# A nanobody against a Chloroflexota helix-turn-helix regulator

A lone tryptophan, set on a helix among several arginines, marked the binding site on this helix-turn-helix transcriptional regulator from a Chloroflexota bacterium. All structures and outcomes below came from a structural model, so they are plausible predictions that no measurement has confirmed.

Target sequence: MYSSPLTSPPSLREFRAHFQALASLTRLRILQHLAGVPQTTVQDLADALDVSQPRLSWHLRMLRRGHLVNSRRSGRAVYCSLNREAIHAYQRELSSLMAPRPKVRAPNERSEVYLR

Starting nanobody: QVQLVESGGGLVQAGGSLRLSCAASGRTFSIRFTGWFRQAPGKEREFVAAIYRSSGRTYYADSVKGRFTISRDNAKNTVYLQMNSLKPEDTAVYYCAAEVDNPDSEDDPYDFYWGQGTQVTVSS

Residues were numbered sequentially along each chain, not by an antibody scheme. At the start, binder Phe33, Phe47, Ala50, Tyr52 and Tyr59 surrounded target Pro54, while binder Phe37, Phe112 and Trp114 lay against target Trp58. The acidic CDR3 loop reached target Arg61, Arg64 and Arg73. Each candidate was built from and compared with the template, meaning the best design so far.

## Phe33→Ile, Tyr52→Phe, Tyr110→Trp

Predicted affinity was far lower with these three edits. In the template, binder Phe33 and Tyr52 rested on target Pro54, and binder Tyr110 met target Val78 and Arg61. The candidate could not be placed reliably, so the loss was not traced to any one contact.

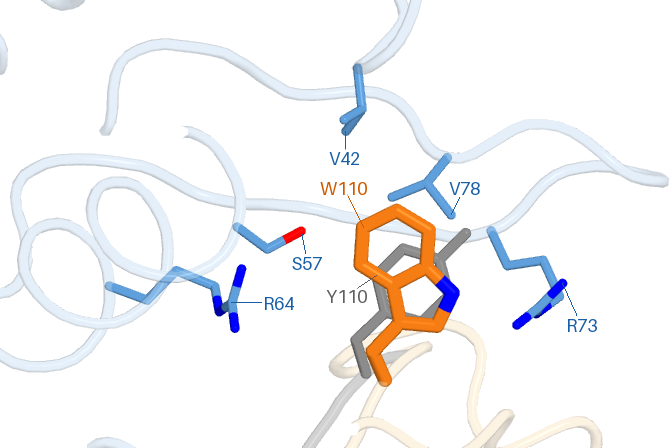
Binder Tyr110→Trp, with the old side chain gray, the new one orange, and target residues including Arg64, Arg73 and Val78 blue. Throughout, dashed lines are the polar contacts of just the one model drawn; some don't hold up in repeat predictions, and the text doesn't count them.

## Asp101→Tyr, Pro103→Asp, Phe112→Trp

This CDR3 combination came out far behind in the prediction, with no dependable binding geometry. Tyrosine could not reproduce the salt bridge from binder Asp101 to target Arg73. Tryptophan may also have been too bulky for the space binder Phe112 filled beside target Ser57, Trp58 and Arg61.

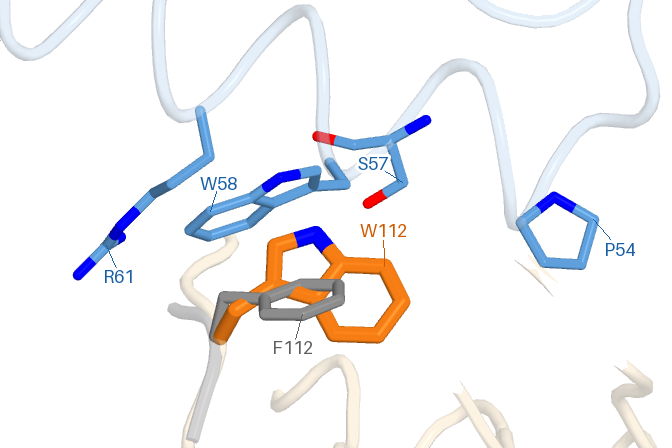
Binder Phe112→Trp, overlaid on the template pose beside target Ser57, Trp58 and Arg61.

## Thr28→Ile, Asp107→Tyr

The pair was predicted to be advantageous, and the candidate became the template. Binder Asp107 had only grazed target Ser3 and Ser71, whereas the tyrosine lay against target Arg72, an aromatic ring being a good partner for arginine. Neighbouring binder Glu106 gained packing and a salt bridge with the same arginine. Position 28 in CDR1 made no lasting contact in either form, so the tyrosine was the likelier cause, though it was not tested alone.

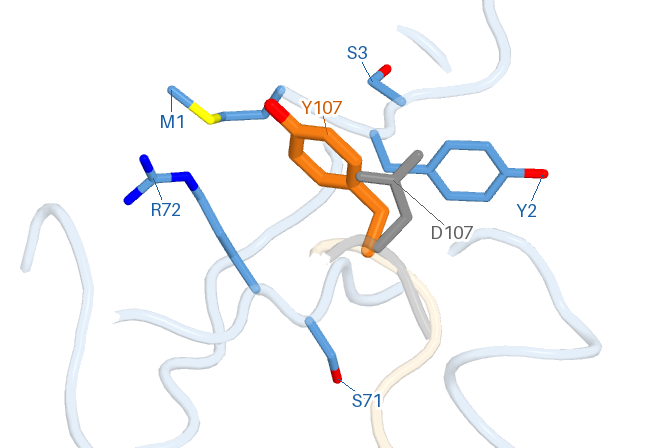
Binder Asp107→Tyr with target Tyr2, Ser3, Ser71 and Arg72.

## Glu106→Pro, Tyr107→Asp, Tyr110→Phe

A weaker binder was expected from these edits. Binder Pro106 kept the main-chain hydrogen bond to target Arg73, but positions 106 and 107 both let go of target Arg72. Binder Phe110 still covered target Val78, without the backbone hydrogen bond to Arg61. Either loss may have contributed.

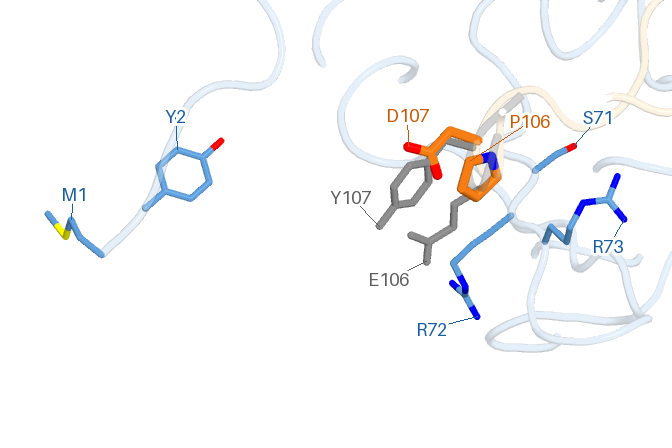
Binder Glu106→Pro and Tyr107→Asp near target Ser71, Arg72 and Arg73.

## Pro103→Ile, Ser105→Asp, Asp111→Thr

Together these were predicted to be severely damaging. Binder Pro103 and Ser105 had only brushed target Arg73, while binder Asp111 had formed a salt bridge with target Arg61. No trustworthy complex emerged, and the old contacts did not reveal which edit mattered.

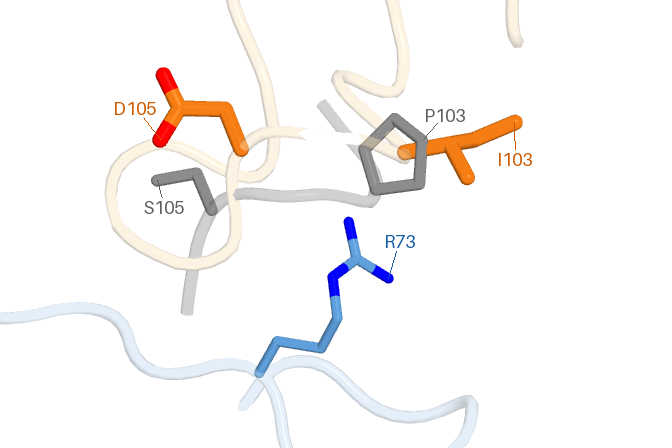
Binder Pro103→Ile and Ser105→Asp, superposed on the template pose near target Arg73.

## Asp108→Ser, Phe112→His

The double edit left predicted affinity much lower. Serine at binder position 108 gave up the salt bridge to target Arg64. Binder His112 hydrogen-bonded to target Ser57 and stayed against Arg61, but no longer met Trp58. Binder Arg45 gained contact with that tryptophan, apparently too little to offset the lost charge pair and phenyl ring.

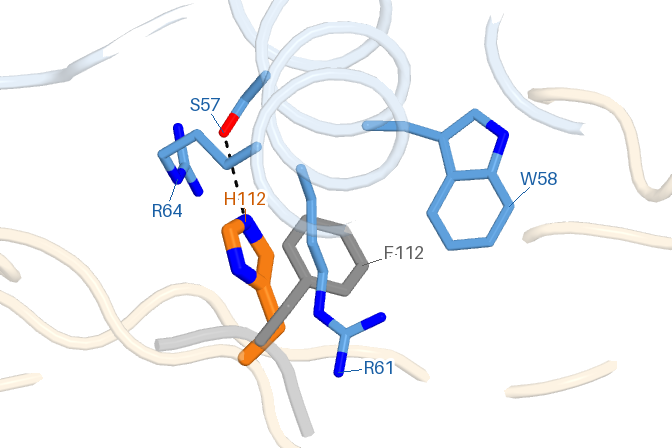
Binder Phe112→His among target Ser57, Trp58, Arg61 and Arg64.

## Ala50→Phe, Tyr59→Trp, Tyr107→Gln

In the prediction this candidate fell far behind and found no reliable position on the target. Binder Ala50 and Tyr59 in CDR2 had both touched target Pro54, so larger rings may have crowded it. Glutamine also removed the binder ring that had lain on target Arg72.

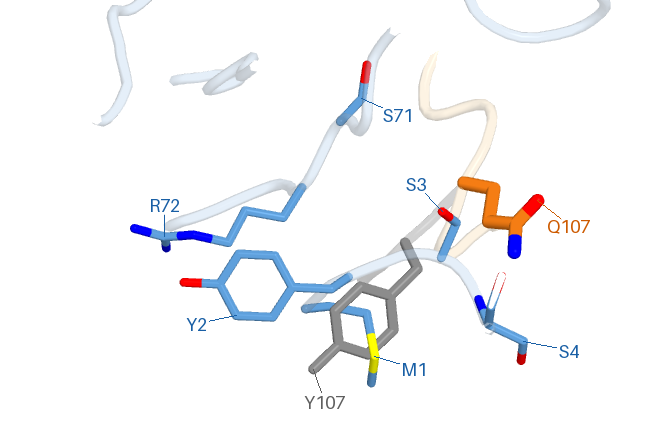
Binder Tyr107→Gln with target Tyr2, Ser71 and Arg72.

## Pro109→Leu, Asp111→Gln

These two edits were expected to give a much weaker binder. Binder Pro109 had nestled against target Ser71, Arg73 and Val78, and binder Asp111 had paired with target Arg61. Losing the rigid proline may have loosened the loop, but the modelled complex was too uncertain to show this.

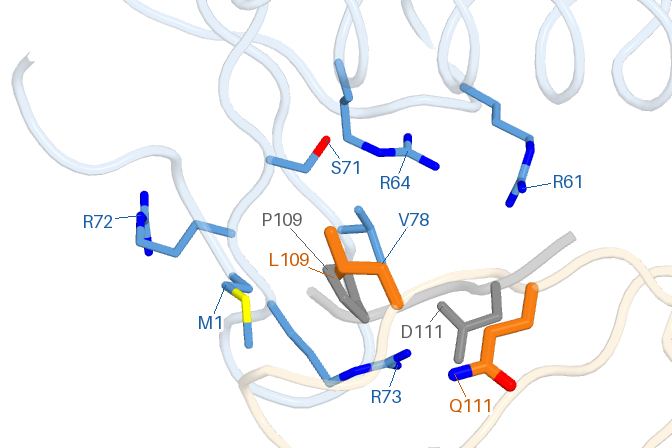
Binder Pro109→Leu and Asp111→Gln with target Arg61, Ser71, Arg73 and Val78.

## Tyr59→Pro, Asp101→Gly, Tyr107→Thr

Predicted affinity dropped steeply with this trio, and the binding mode was unresolved. The edits removed side chains that had engaged target Pro54, Arg73 and Arg72, respectively. Proline and glycine could also have disturbed the binder's backbone.

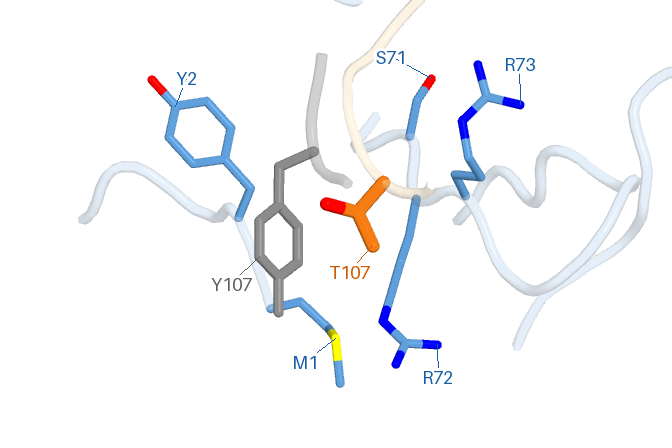
Binder Tyr107→Thr, overlaid on the template pose near target Tyr2, Ser71 and Arg72.

## Tyr52→His, Tyr59→His, Pro103→Ala

The set was predicted to be highly damaging. Both new histidines nevertheless kept the tyrosines' contacts around target Pro54, and binder Ala103 still skimmed target Arg73. Only a backbone hydrogen bond from binder Pro109 to that arginine disappeared. The contacts explained little, although smaller, more polar rings may have covered the target proline less well.

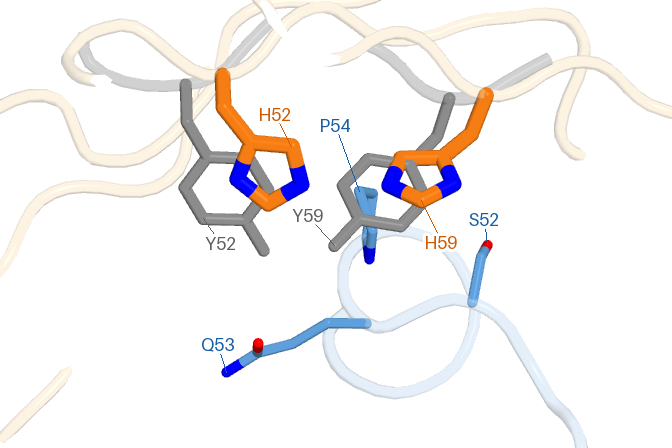
Binder Tyr59→His and Tyr52→His around target Ser52, Gln53 and Pro54.

## Phe29→Asp, Ser105→Asp, Asp111→Thr

This candidate came out ahead in the prediction and was carried forward as the template. Binder Thr111 gave up the salt bridge to target Arg61, but binder Asp108 now paired with both target Arg61 and Arg64. Binder Asp29 made no stable contact, and Asp105 only grazed target Arg73. Hydrogen bonds from binder Glu99 to target Ser57 and from binder Pro109 to target Arg73 were lost.

The extra net negative charge may have suited the basic site, but the contacts did not clearly explain the gain. The same two CDR3 edits had fared badly alongside Pro103→Ile, so the outcome depended on what accompanied them.

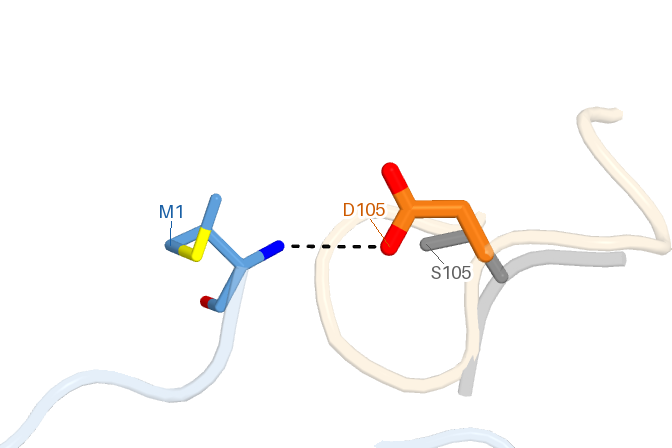
Binder Ser105→Asp with target Met1.

## Tyr59→Met, Phe112→Leu

Replacing these two aromatics sent predicted affinity far lower and left no convincing complex. Binder Tyr59 had covered target Ser52 and Pro54, and binder Phe112 had met target Ser57, Trp58 and Arg61. Hydrophobicity without a flat ring seemed insufficient at one or both positions.

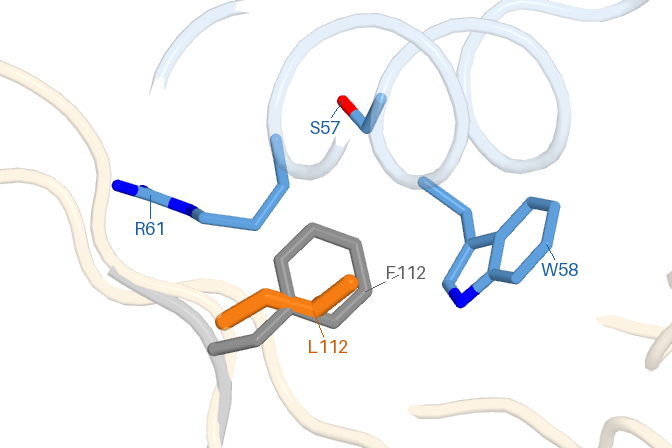
Binder Phe112→Leu beside target Ser57, Trp58 and Arg61.

## Ser30→Asn, Pro103→Ile, Asp108→Gln

With these edits the nanobody was expected to bind more weakly. Neutral binder Gln108 lost the salt bridges to target Arg61 and Arg64, and binder Tyr110 lost its hydrogen bond to the former. Contacts gained from binder Arg45 to target Trp58 and from binder Pro109 to target Arg73 did not make up the difference. Binder positions 30 and 103 stayed peripheral, which pointed to the missing charge as the probable cause.

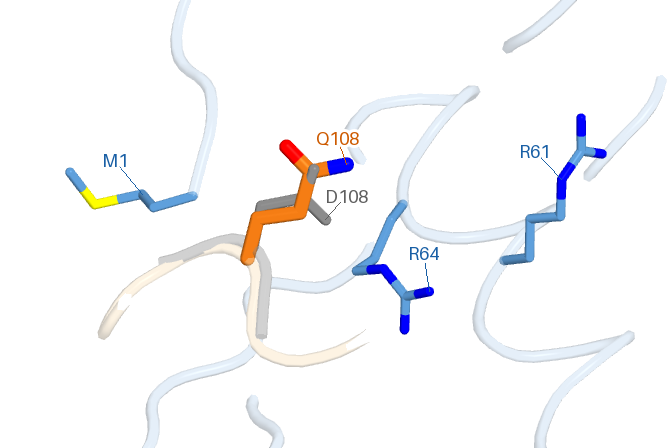
Binder Asp108→Gln with target Met1, Arg61 and Arg64.

## Tyr107→Asp, Pro109→Thr, Phe112→Trp

The prediction put this combination far behind, without a settled docking position. In the template, binder Tyr107 leaned on target Tyr2 and Arg72, binder Pro109 on the target's strands, and binder Phe112 on its helix. Three packing contacts were altered at once, so none could be singled out.

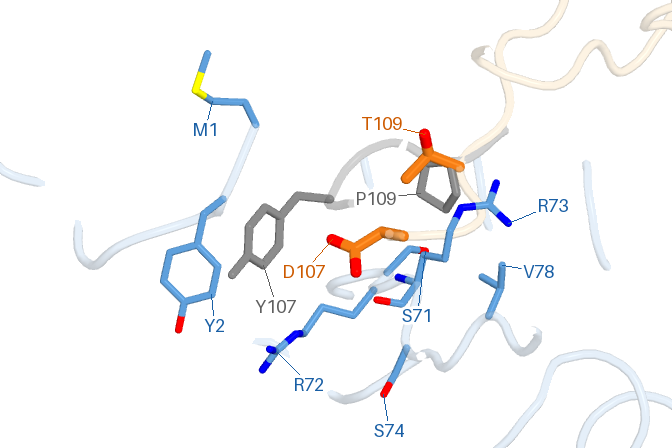
Binder Tyr107→Asp and Pro109→Thr, superposed on the template pose near target Tyr2, Arg72, Arg73 and Val78.

## Tyr107→Ala, Asp108→Thr, Tyr110→Arg

A far weaker binder was expected here, and its placement was uncertain. The edits removed two binder rings and the carboxylate that had bridged target Arg61 and Arg64. The new arginine may also have been repelled by this positively charged surface.

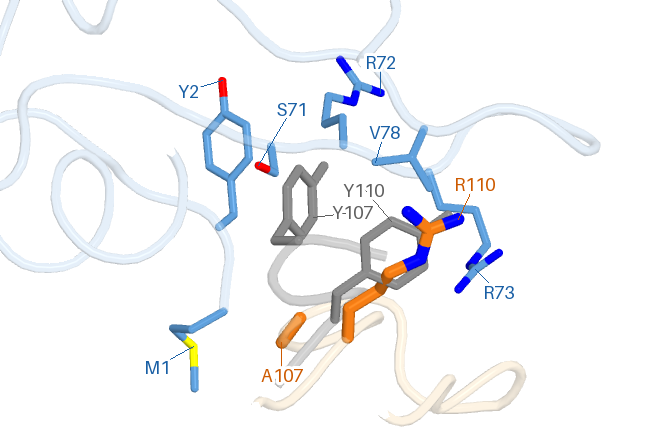
Binder Tyr110→Arg and Tyr107→Ala, overlaid on the template pose near target Tyr2, Arg72, Arg73 and Val78.

## Ala50→Val, Tyr52→Thr, Thr111→Asp

These edits were predicted to be strongly damaging. Binder Asp111 recovered its salt bridge to target Arg61, and binder Glu99 its hydrogen bond to target Ser57. At target Pro54, however, binder Val50 stayed in contact while Thr52 scarcely reached and Phe47 came away. Binder Phe112 also left target Ser57. Poorer packing appeared to outweigh the restored polar contacts.

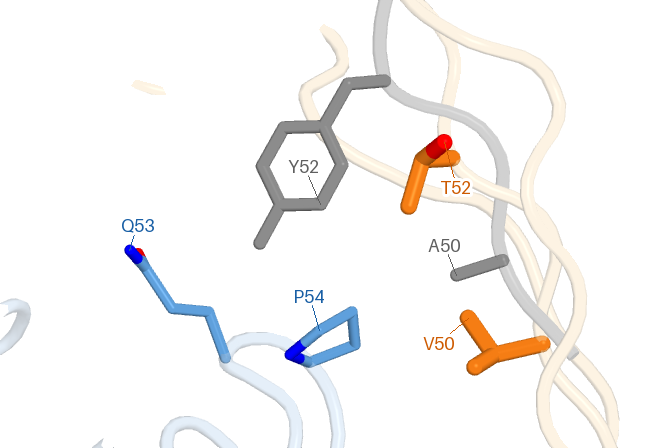
Binder Ala50→Val and Tyr52→Thr beside target Gln53 and Pro54.

## Tyr52→Ile, Tyr107→Val, Tyr110→Ala

Predicted affinity was much lower without these three tyrosines. Binder Ile52 still touched target Pro54, but binder Val107 lost target Tyr2 and Arg72, and binder Ala110 held neither target Val78 nor Arg61. The shortened CDR3 side chains were the likelier cost, despite a regained hydrogen bond from binder Glu99 to target Ser57.

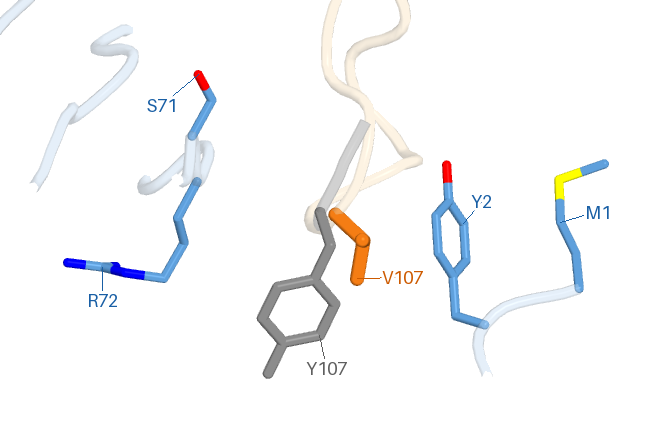
Binder Tyr107→Val with target Tyr2, Ser71 and Arg72.

## Tyr59→Arg, Glu99→Asn, Glu106→Trp

This candidate trailed the template by a wide margin in the prediction and yielded no reliable structure of the complex. It lacked the binder ring beside target Pro54 and the glutamate that had paired with target Arg72. Removing two acids while adding an arginine probably also suited the basic site poorly.

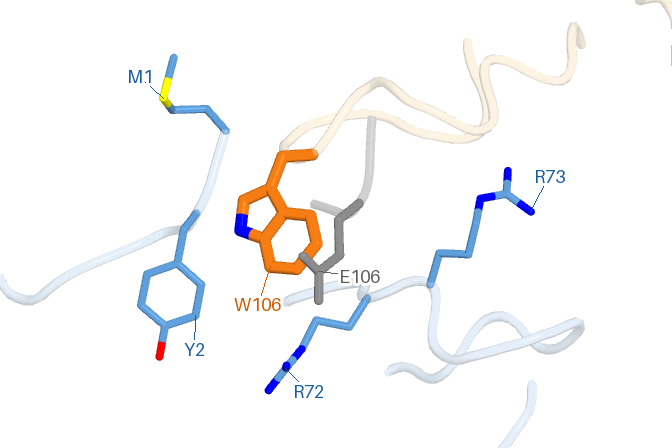
Binder Glu106→Trp, superposed on the template pose near target Tyr2, Arg72 and Arg73.

## The final design and what the target favored

The best design carried Thr28→Ile, Phe29→Asp, Ser105→Asp, Asp107→Tyr and Asp111→Thr. Its predicted affinity was far higher than that of the starting nanobody, and its interface was modelled with confidence.

Final sequence: QVQLVESGGGLVQAGGSLRLSCAASGRIDSIRFTGWFRQAPGKEREFVAAIYRSSGRTYYADSVKGRFTISRDNAKNTVYLQMNSLKPEDTAVYYCAAEVDNPDDEYDPYTFYWGQGTQVTVSS

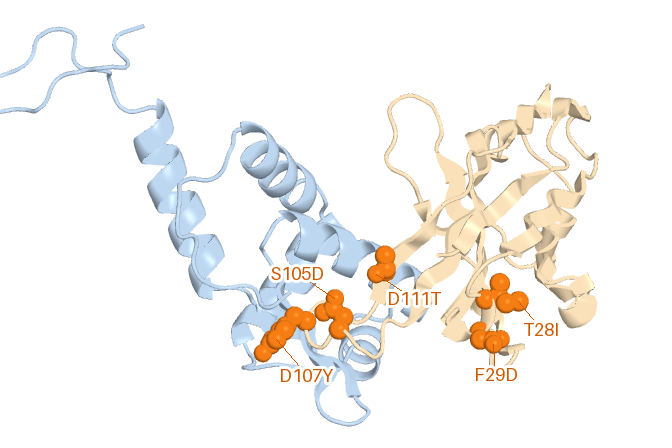
The whole final complex, with the target pale blue, the binder pale orange, and side chains that differ from the start as orange spheres.

The predictions favored an aromatic cradle for the target's helix. Binder Phe33, Phe47, Tyr52 and Tyr59 enclosed target Pro54 together with a small Ala50, while binder Phe37, Phe112 and Trp114 met target Trp58. Against the target's strands, they favored tyrosines at binder positions 107 and 110 and proline at 109.

They also favored acids facing the target's arginines: binder Asp101 for Arg73, Glu106 for Arg72, and Asp108 for Arg61 and Arg64. Framework Glu44, never edited, paired with target Arg27. The acid at binder position 111 was dispensable in a design where Asp108 took over its partner.

Because edits always came in groups, these preferences remained inferences. The combinations to avoid were those that replaced the interface rings, enlarged binder Ala50, removed Pro109, neutralized Asp108, or brought positive charge to this arginine-rich site.